# Side-chain choices in a minibinder against a DUF2059 protein

The target was a DUF2059 domain-containing protein from the Bacteroidota/Chlorobiota group.

Target sequence: MRYIKTTLLLVIFSLTFTSLHAQYTDTHRAAVKDLLDTVEFEKNMLETIENMLEMQIRQNPDLIAFKDVMSSFFIKHLTSDEVKERYIDIYLESFTEKEIVELNRFFKTDLGRKYYTESQNLSLKGMQIGEEVVQQNMGEFQMMMMERAQELEGAMDQY

Starting binder sequence: MTKEERRKILKEELRSQLNSYSSIFGPDSTEELAEFLEYLIDNGEEDIAISIAQFFIKVAIYFL

The two are predicted to dock like this:
């Protein structure tokens, strides 16, 4: 009877411990929320979307009349509690609490603030380079796609 | 093919495309956008509807 009670306690403790391994602690989640506040995650996301929208409108000016509706749609649906919780979960899955605390400390330094501020500009410039490369090589791309389509048509005709 | 048949096909394709990229936004937001794009198509703004759908997909890919 004494060993049965001890064995049952160890089994219950093991099951509880296994359950805790599948869940994130409150302090880990709070640390992620603090990190996202430190890097101004929501503000930078919304600014990125506005910059993308302005780039789209420069390429298609007919969208000017829909700018406010499009902007309002993304503000509404990307600042929801569901989306915020999804981003928090991504960080919980990717980083330990200790790593989150260390990242938060770094992003409070002058260099850390410069890094997260400049990352947006670097991403947008990278998108511009990609668009320019595609535009400069569109003729070659279209020729390659046409040649591939002719090869596929010829293979089907061999029946 | 009639104008109405082409509009129906476009609505079905746009809705299919939006649903393929809806995971970050959820079903309610995808339905709200789909209804707006269908309104634009019904009012002869097919090219605008396509451009808005392409922008939605671009945003969804960027933030995935």
């Amino acid at each position: 009877m004494r060993y049965i009670k001890t064995t049952l306690l160890l089994v219950i403790f093991s099951l509880t411990f296994t359950s805790l391994h599948a869940q994130y602690t409150d302090t880990h989640r709070a640390a992620v929320k603090d990190l996202l506040d430190t890097v101004e995650f929501e503000k930078n996301m919304l600014e990125t979307i506005e910059n993308m929208l302005e780039m789209q409108i420069r390429q298609n000016p007919d969208l000017i009349a829909f700018k406010d509706v499009m902007s309002s749609f993304f503000i509404k649906h990307l600042t929801s509690d569901e989306v915020k919780e999804r981003y928090i979960d991504i960080y919980l899955e990717s980083f330990t609490e200790k790593e989150i605390v260390e990242l938060n400390r770094f992003f409070k330094t002058d260099l850390g603030r410069k890094y997260y501020t400049e990352s947006q500009n670097l991403s947008l410039k990278g998108m511009q380079i990609g668009e320019e490369v595609v535009q400069q090589n569109m003729g070659e791309f279209q020729m390659m796609m046409m040649e591939r389509a002719q090869e596929l048509e010829g293979a089907m005709d061999q029946y | 093919m009639t104008k109405e048949e082409r509009r129906k096909i476009l609505k079905e394709e746009l809705r299919s495309q939006l649903n393929s990229y809806s995971s970050i936004f959820g079903p309610d937001s995808t339905e709200e956008l789909a209804e707006f794009l269908e309104y634009l198509i019904d009012n002869g703004e097919e090219d605008i509807a396509i451009s808005i759908a392409q922008f939605f997909i671009k945003v969804a890919i960027y933030f995935l």

All structures and binding outcomes here were predicted by computation, with no laboratory measurement behind them.

## The binder's loop and helical face

The first variant combined F to A at position 25, in the binder's loop, with I to Y at position 52, in helix 3. It scored far below the start, which remained the working design. Binder F25 had rested against target F74 and L78, and binder I52 against target F66 and M70. The variant could not be placed reliably, so no new contacts explained the drop.

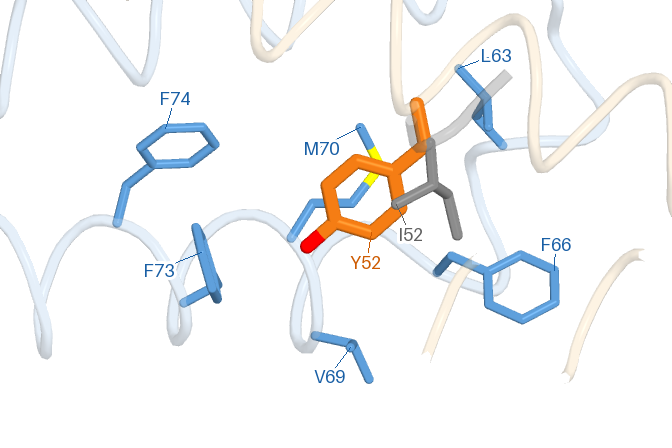
I to Y at position 52 near target F66, M70 and F74, with the old side chain gray, the new one orange and target residues blue. These views use one predicted model apiece and draw its polar contacts as dashes; the text counts only contacts that most of the models share.

Pairing I to V at loop position 24 with I to V at position 48, in helix 3, was predicted to diminish binding. Binder residue 24 lost target Y87 and only grazed target V83 and R86. Residue 48 kept target F66 but no longer reached target D62 or L63. Valine is a carbon shorter than isoleucine, and either loss of reach could have mattered.

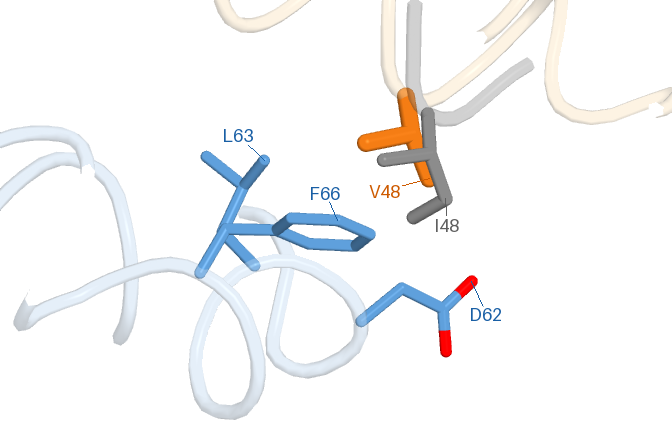
I to V at position 48, with target D62, L63 and F66.

Together, F to Y at position 36, in helix 2, and I to L at position 52 were predicted to be harmless, but offered no gain and were not kept. Binder Y36 retained the contacts with target F66 and V69, while binder L52 added target L63 to F66 and M70. Both edits roughly preserved side-chain size, consistent with the similar fit.

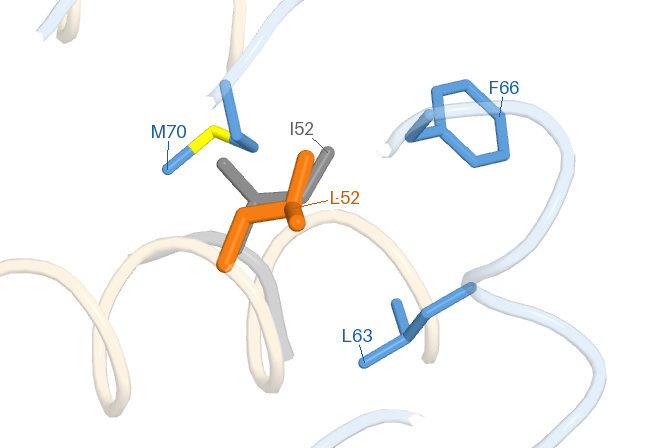
I to L at position 52, with target L63, F66 and M70.

The next variant, G to S at loop position 26 plus V to L at position 59 in helix 3, was predicted to boost binding and became the working design. Binder L59 kept target I49 and F74 and also reached target M52, plausibly filling that hydrophobic patch better. Binder S26 brushed target E82 and R86, where glycine had made no steady contact. Among other shifts, binder F25 gained a backbone hydrogen bond to target R86, and binder E32 lost its salt bridge to target K76. Neither edit could be credited alone.

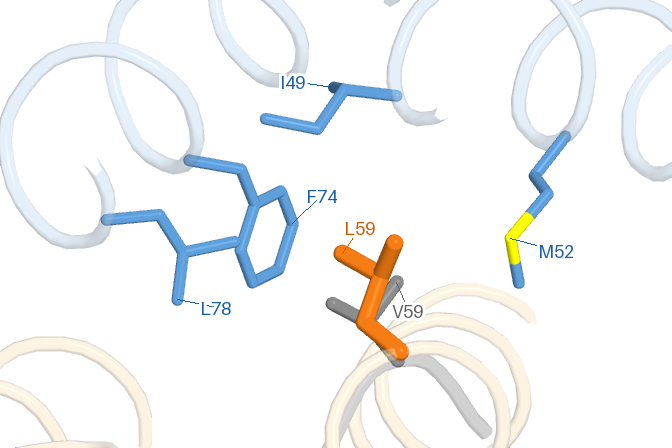
V to L at position 59, with target I49, M52, F74 and L78.

## Around target R86 and Y87

The calculation strongly disfavored I to M at position 24 combined with F to M at position 63, near the end of helix 3. Binder M24 kept target Y87 but lost the packing and backbone hydrogen bond with target R86. Binder F63 had touched target M45, T48, I49 and L78 and made a backbone hydrogen bond to Y87, whereas methionine met only target M45 and Y87. Flexible chains may have been poor substitutes for a branched side chain and a broad ring.

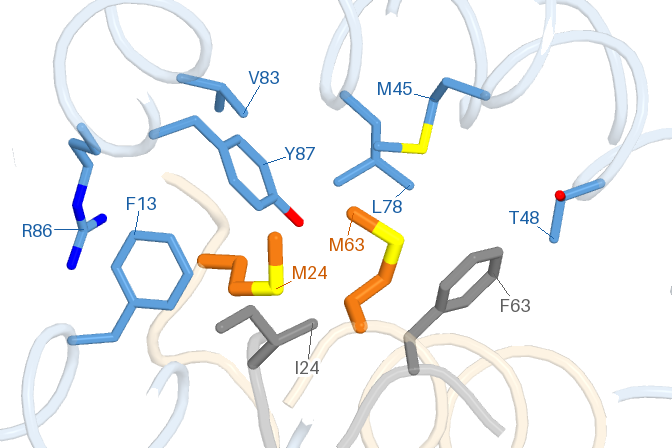
F to M at position 63 and I to M at position 24, with target M45, T48, L78, R86 and Y87.

On its own, I to V at position 24 was predicted to impair binding. The backbone hydrogen bond to target R86 survived, but packing against target R86 and Y87 disappeared. Isoleucine's extra carbon therefore seemed useful for reaching those side chains.

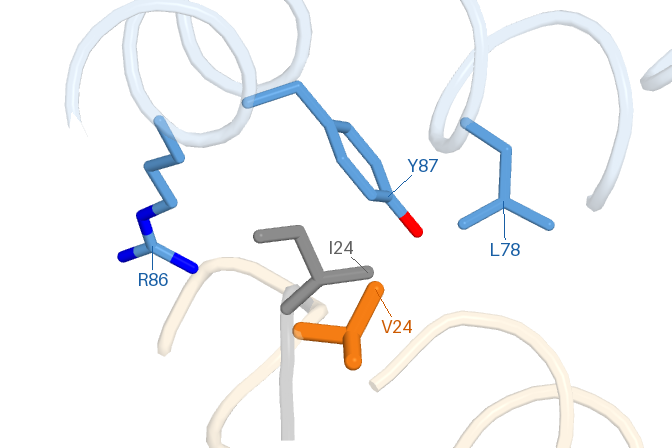
I to V at position 24, with the old binder overlaid on the new pose beside target L78, R86 and Y87.

A variant carrying S to E at position 26 and F to M at position 63 scored far below the working design. Where serine had made only light contact, binder E26 pressed against target E82, bringing negative charges together. Binder M63 again lacked the ring's contacts with target T48 and I49. Repulsion, lost packing or both could have been responsible.

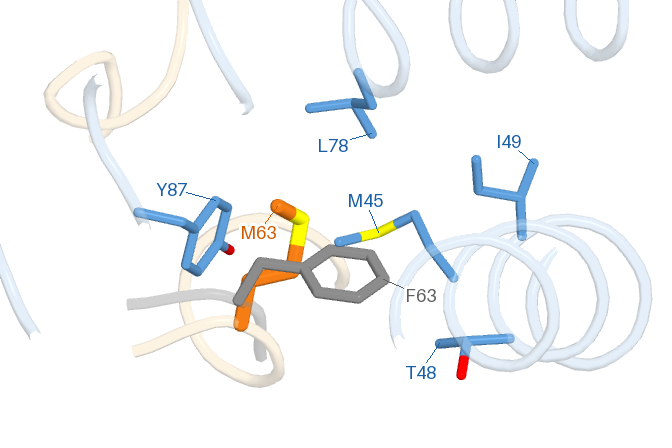
F to M at position 63, with target M45, T48, I49, L78 and Y87.

## The aromatic surface of target F66, F73 and F74

Changing F to L at position 56, in helix 3, was predicted to be very harmful. Binder F56 had lain against target F74, and with leucine no dependable bound arrangement emerged. Since leucine is also hydrophobic, the ring's size or shape probably mattered, either at the interface or within the binder's fold.

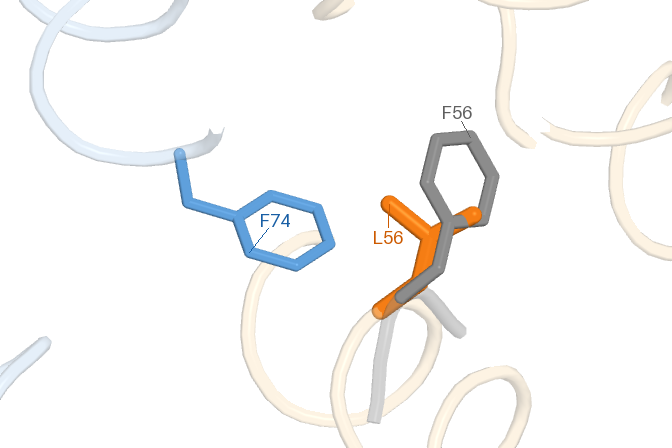
F to L at position 56, with target F74.

The pair F to H at position 36 and F to W at position 56 was disfavored by the calculation. Binder W56 still met target F74, but the more polar binder H36 lost target F66 and found no steady partner. That loss offered one explanation, although tryptophan's bulk could also have contributed.

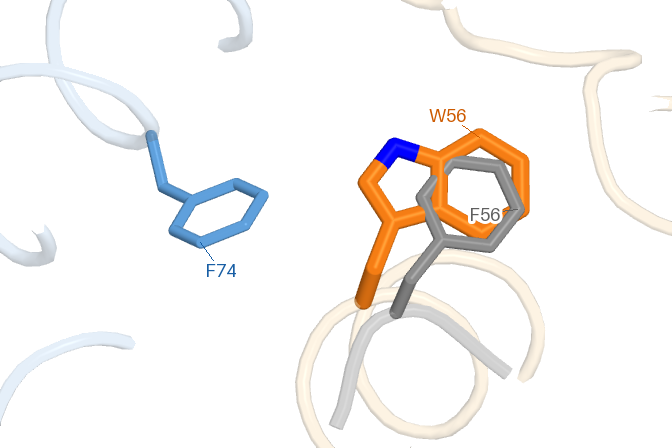
F to W at position 56, with target F74.

In helix 2, L to F at position 33 with F to N at position 36 was predicted to diminish binding. Binder F33 touched target F73 and F74 just as leucine had. Binder N36 gave up target F66 and only skimmed F73, again suggesting that a polar residue served poorly there.

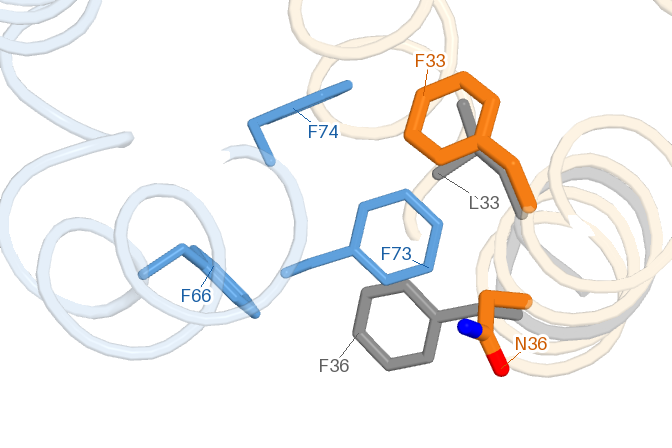
L to F at position 33 and F to N at position 36, with target F66, F73 and F74.

Combining S to T at position 51, in helix 3, with F to L at position 56 was predicted to impair binding severely. Binder S51 had hydrogen-bonded to target Q56 and touched target L63, while binder F56 had met target F74. The new complex was too uncertain to interpret. Because the leucine edit had caused a large drop alone, this said little about threonine.

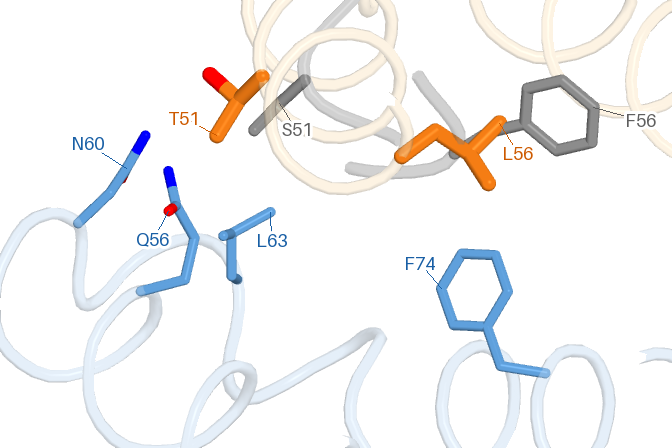
S to T at position 51 and F to L at position 56, with target Q56, N60, L63 and F74.

## The binder's loop and the start of helix 2

With F to Q at position 25 and S to T at position 29, the binder scored far below the working design. Binder F25 had engaged target F74, L78 and R86, but glutamine made only glancing contact with target H77, L78 and R86. Binder T29 preserved serine's hydrogen bond to target H77 and added contact with F73, while binder E32 lost its own bond to that histidine. Removing the ring from a hydrophobic patch was a plausible cause, though not an isolated one.

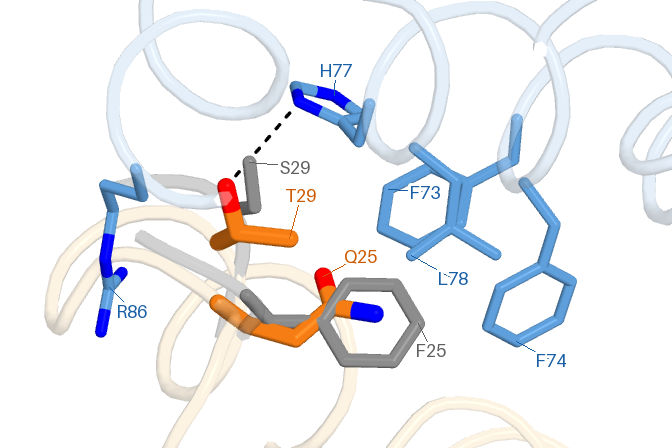
F to Q at position 25 and S to T at position 29, with target F73, F74, H77, L78 and R86.

The single edit S to A at position 29 was predicted to improve binding and was carried into the working design. Alanine stayed against target H77 while giving up serine's hydrogen bond to it. Alanine suits helices and has no hydroxyl to strip of water, advantages that may have outweighed the bond.

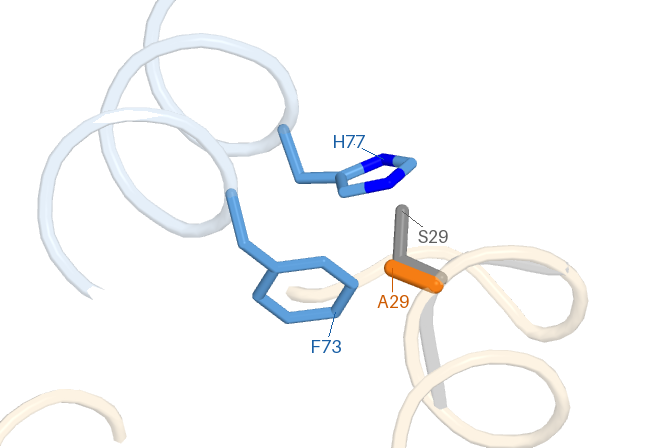
S to A at position 29, with the old binder overlaid on the new pose beside target F73 and H77.

At the same site, A to N at position 29 was strongly disfavored. Asparagine kept the contact with target H77 and restored a hydrogen bond to it. However, binder E32 lost target F73 and H77, and binder I24 lost its packing against target R86. The larger polar side chain apparently disturbed more than it contributed.

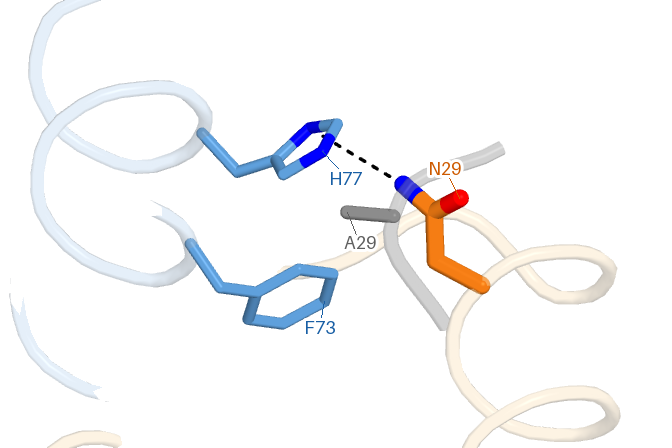
A to N at position 29, with target F73 and H77.

In the loop, S to K at position 23 was predicted to be harmful. Serine had hardly reached target R86, whereas binder K23 made a backbone hydrogen bond to it. Binder I24 meanwhile stopped packing against that arginine. This loss, or a positive charge near another, might have accounted for the result.

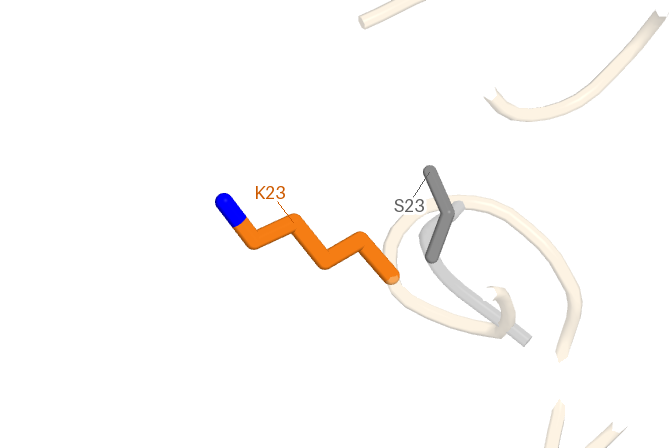
S to K at position 23, with no target residue close enough to be drawn.

## The helical face opposite target D62 to H77

Tested alone, I to V at position 48 scored about level with the working design and was not adopted. Valine again kept target F66 while losing target D62 and L63, and binder Y62 gained target L124. The lost contacts thus appeared dispensable, pointing to position 24 as the likelier source of the earlier double-valine penalty.

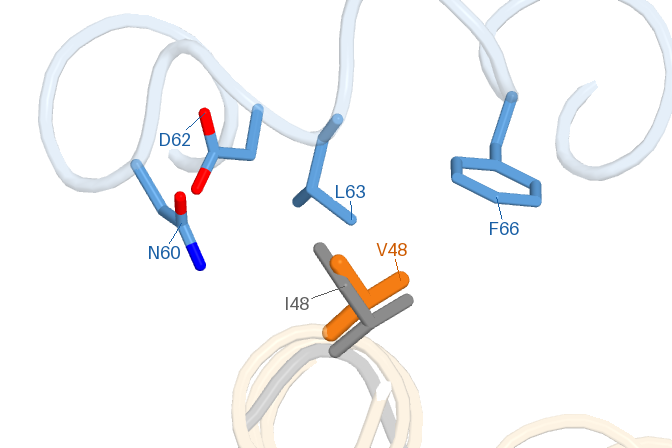
I to V at position 48, with target N60, D62, L63 and F66.

Joining E to R at position 32, in helix 2, with I to V at position 52 was predicted to diminish binding sharply. Binder E32 had leaned on target F73 and hydrogen-bonded to H77, but the oppositely charged arginine held no steady contact. The shorter binder V52 kept target M70 and lost target L63. Both edits removed contacts, so their effects could not be separated.

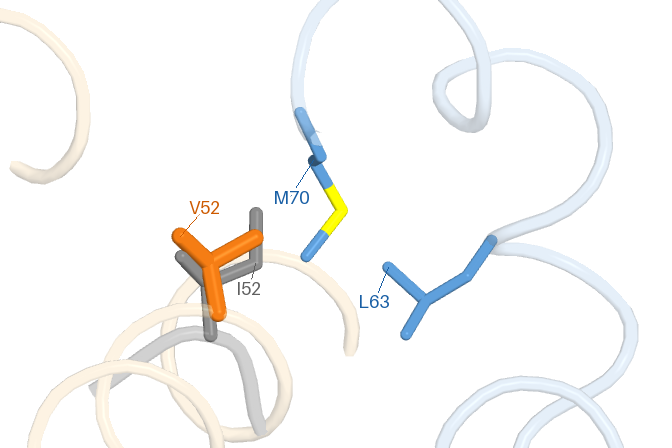
I to V at position 52, with target L63 and M70.

## The whole interface

The best design carried G to S at position 26, S to A at position 29 and V to L at position 59. It scored far above the start, and its interface was predicted with confidence.

Final binder sequence: MTKEERRKILKEELRSQLNSYSSIFSPDATEELAEFLEYLIDNGEEDIAISIAQFFIKLAIYFL

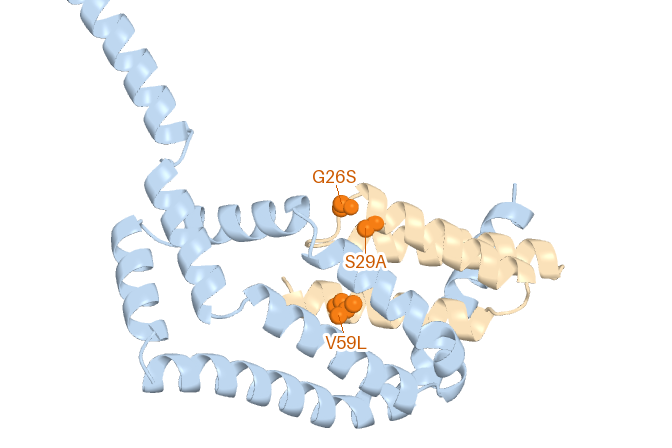
The final complex, with the target pale blue, the binder pale orange and side chains that differ from the start as orange spheres.

The predictions favored a binder that covered the target's hydrophobic helices with aromatic and branched side chains. Single edits gave the clearest support to binder F56 against target F74, binder I24 against target R86 and Y87, and a small, nonpolar binder A29 against target H77. Paired edits suggested keeping the rings of binder F25 and F63, phenylalanine or tyrosine at position 36, isoleucine or leucine at 52, glutamate at 32, and L59 together with S26. Binder F55 and Y62 also made broad contacts but were never varied.

The calculation disfavored shortening binder I24, exchanging the ring at 56 for leucine, and placing lysine at 23 or asparagine at 29. Less directly, it argued against polar replacements for the rings at 25 and 36, methionine at 63, and a negative charge beside target E82. Added hydrogen bonds were no guarantee of better predicted binding when the surrounding packing was lost.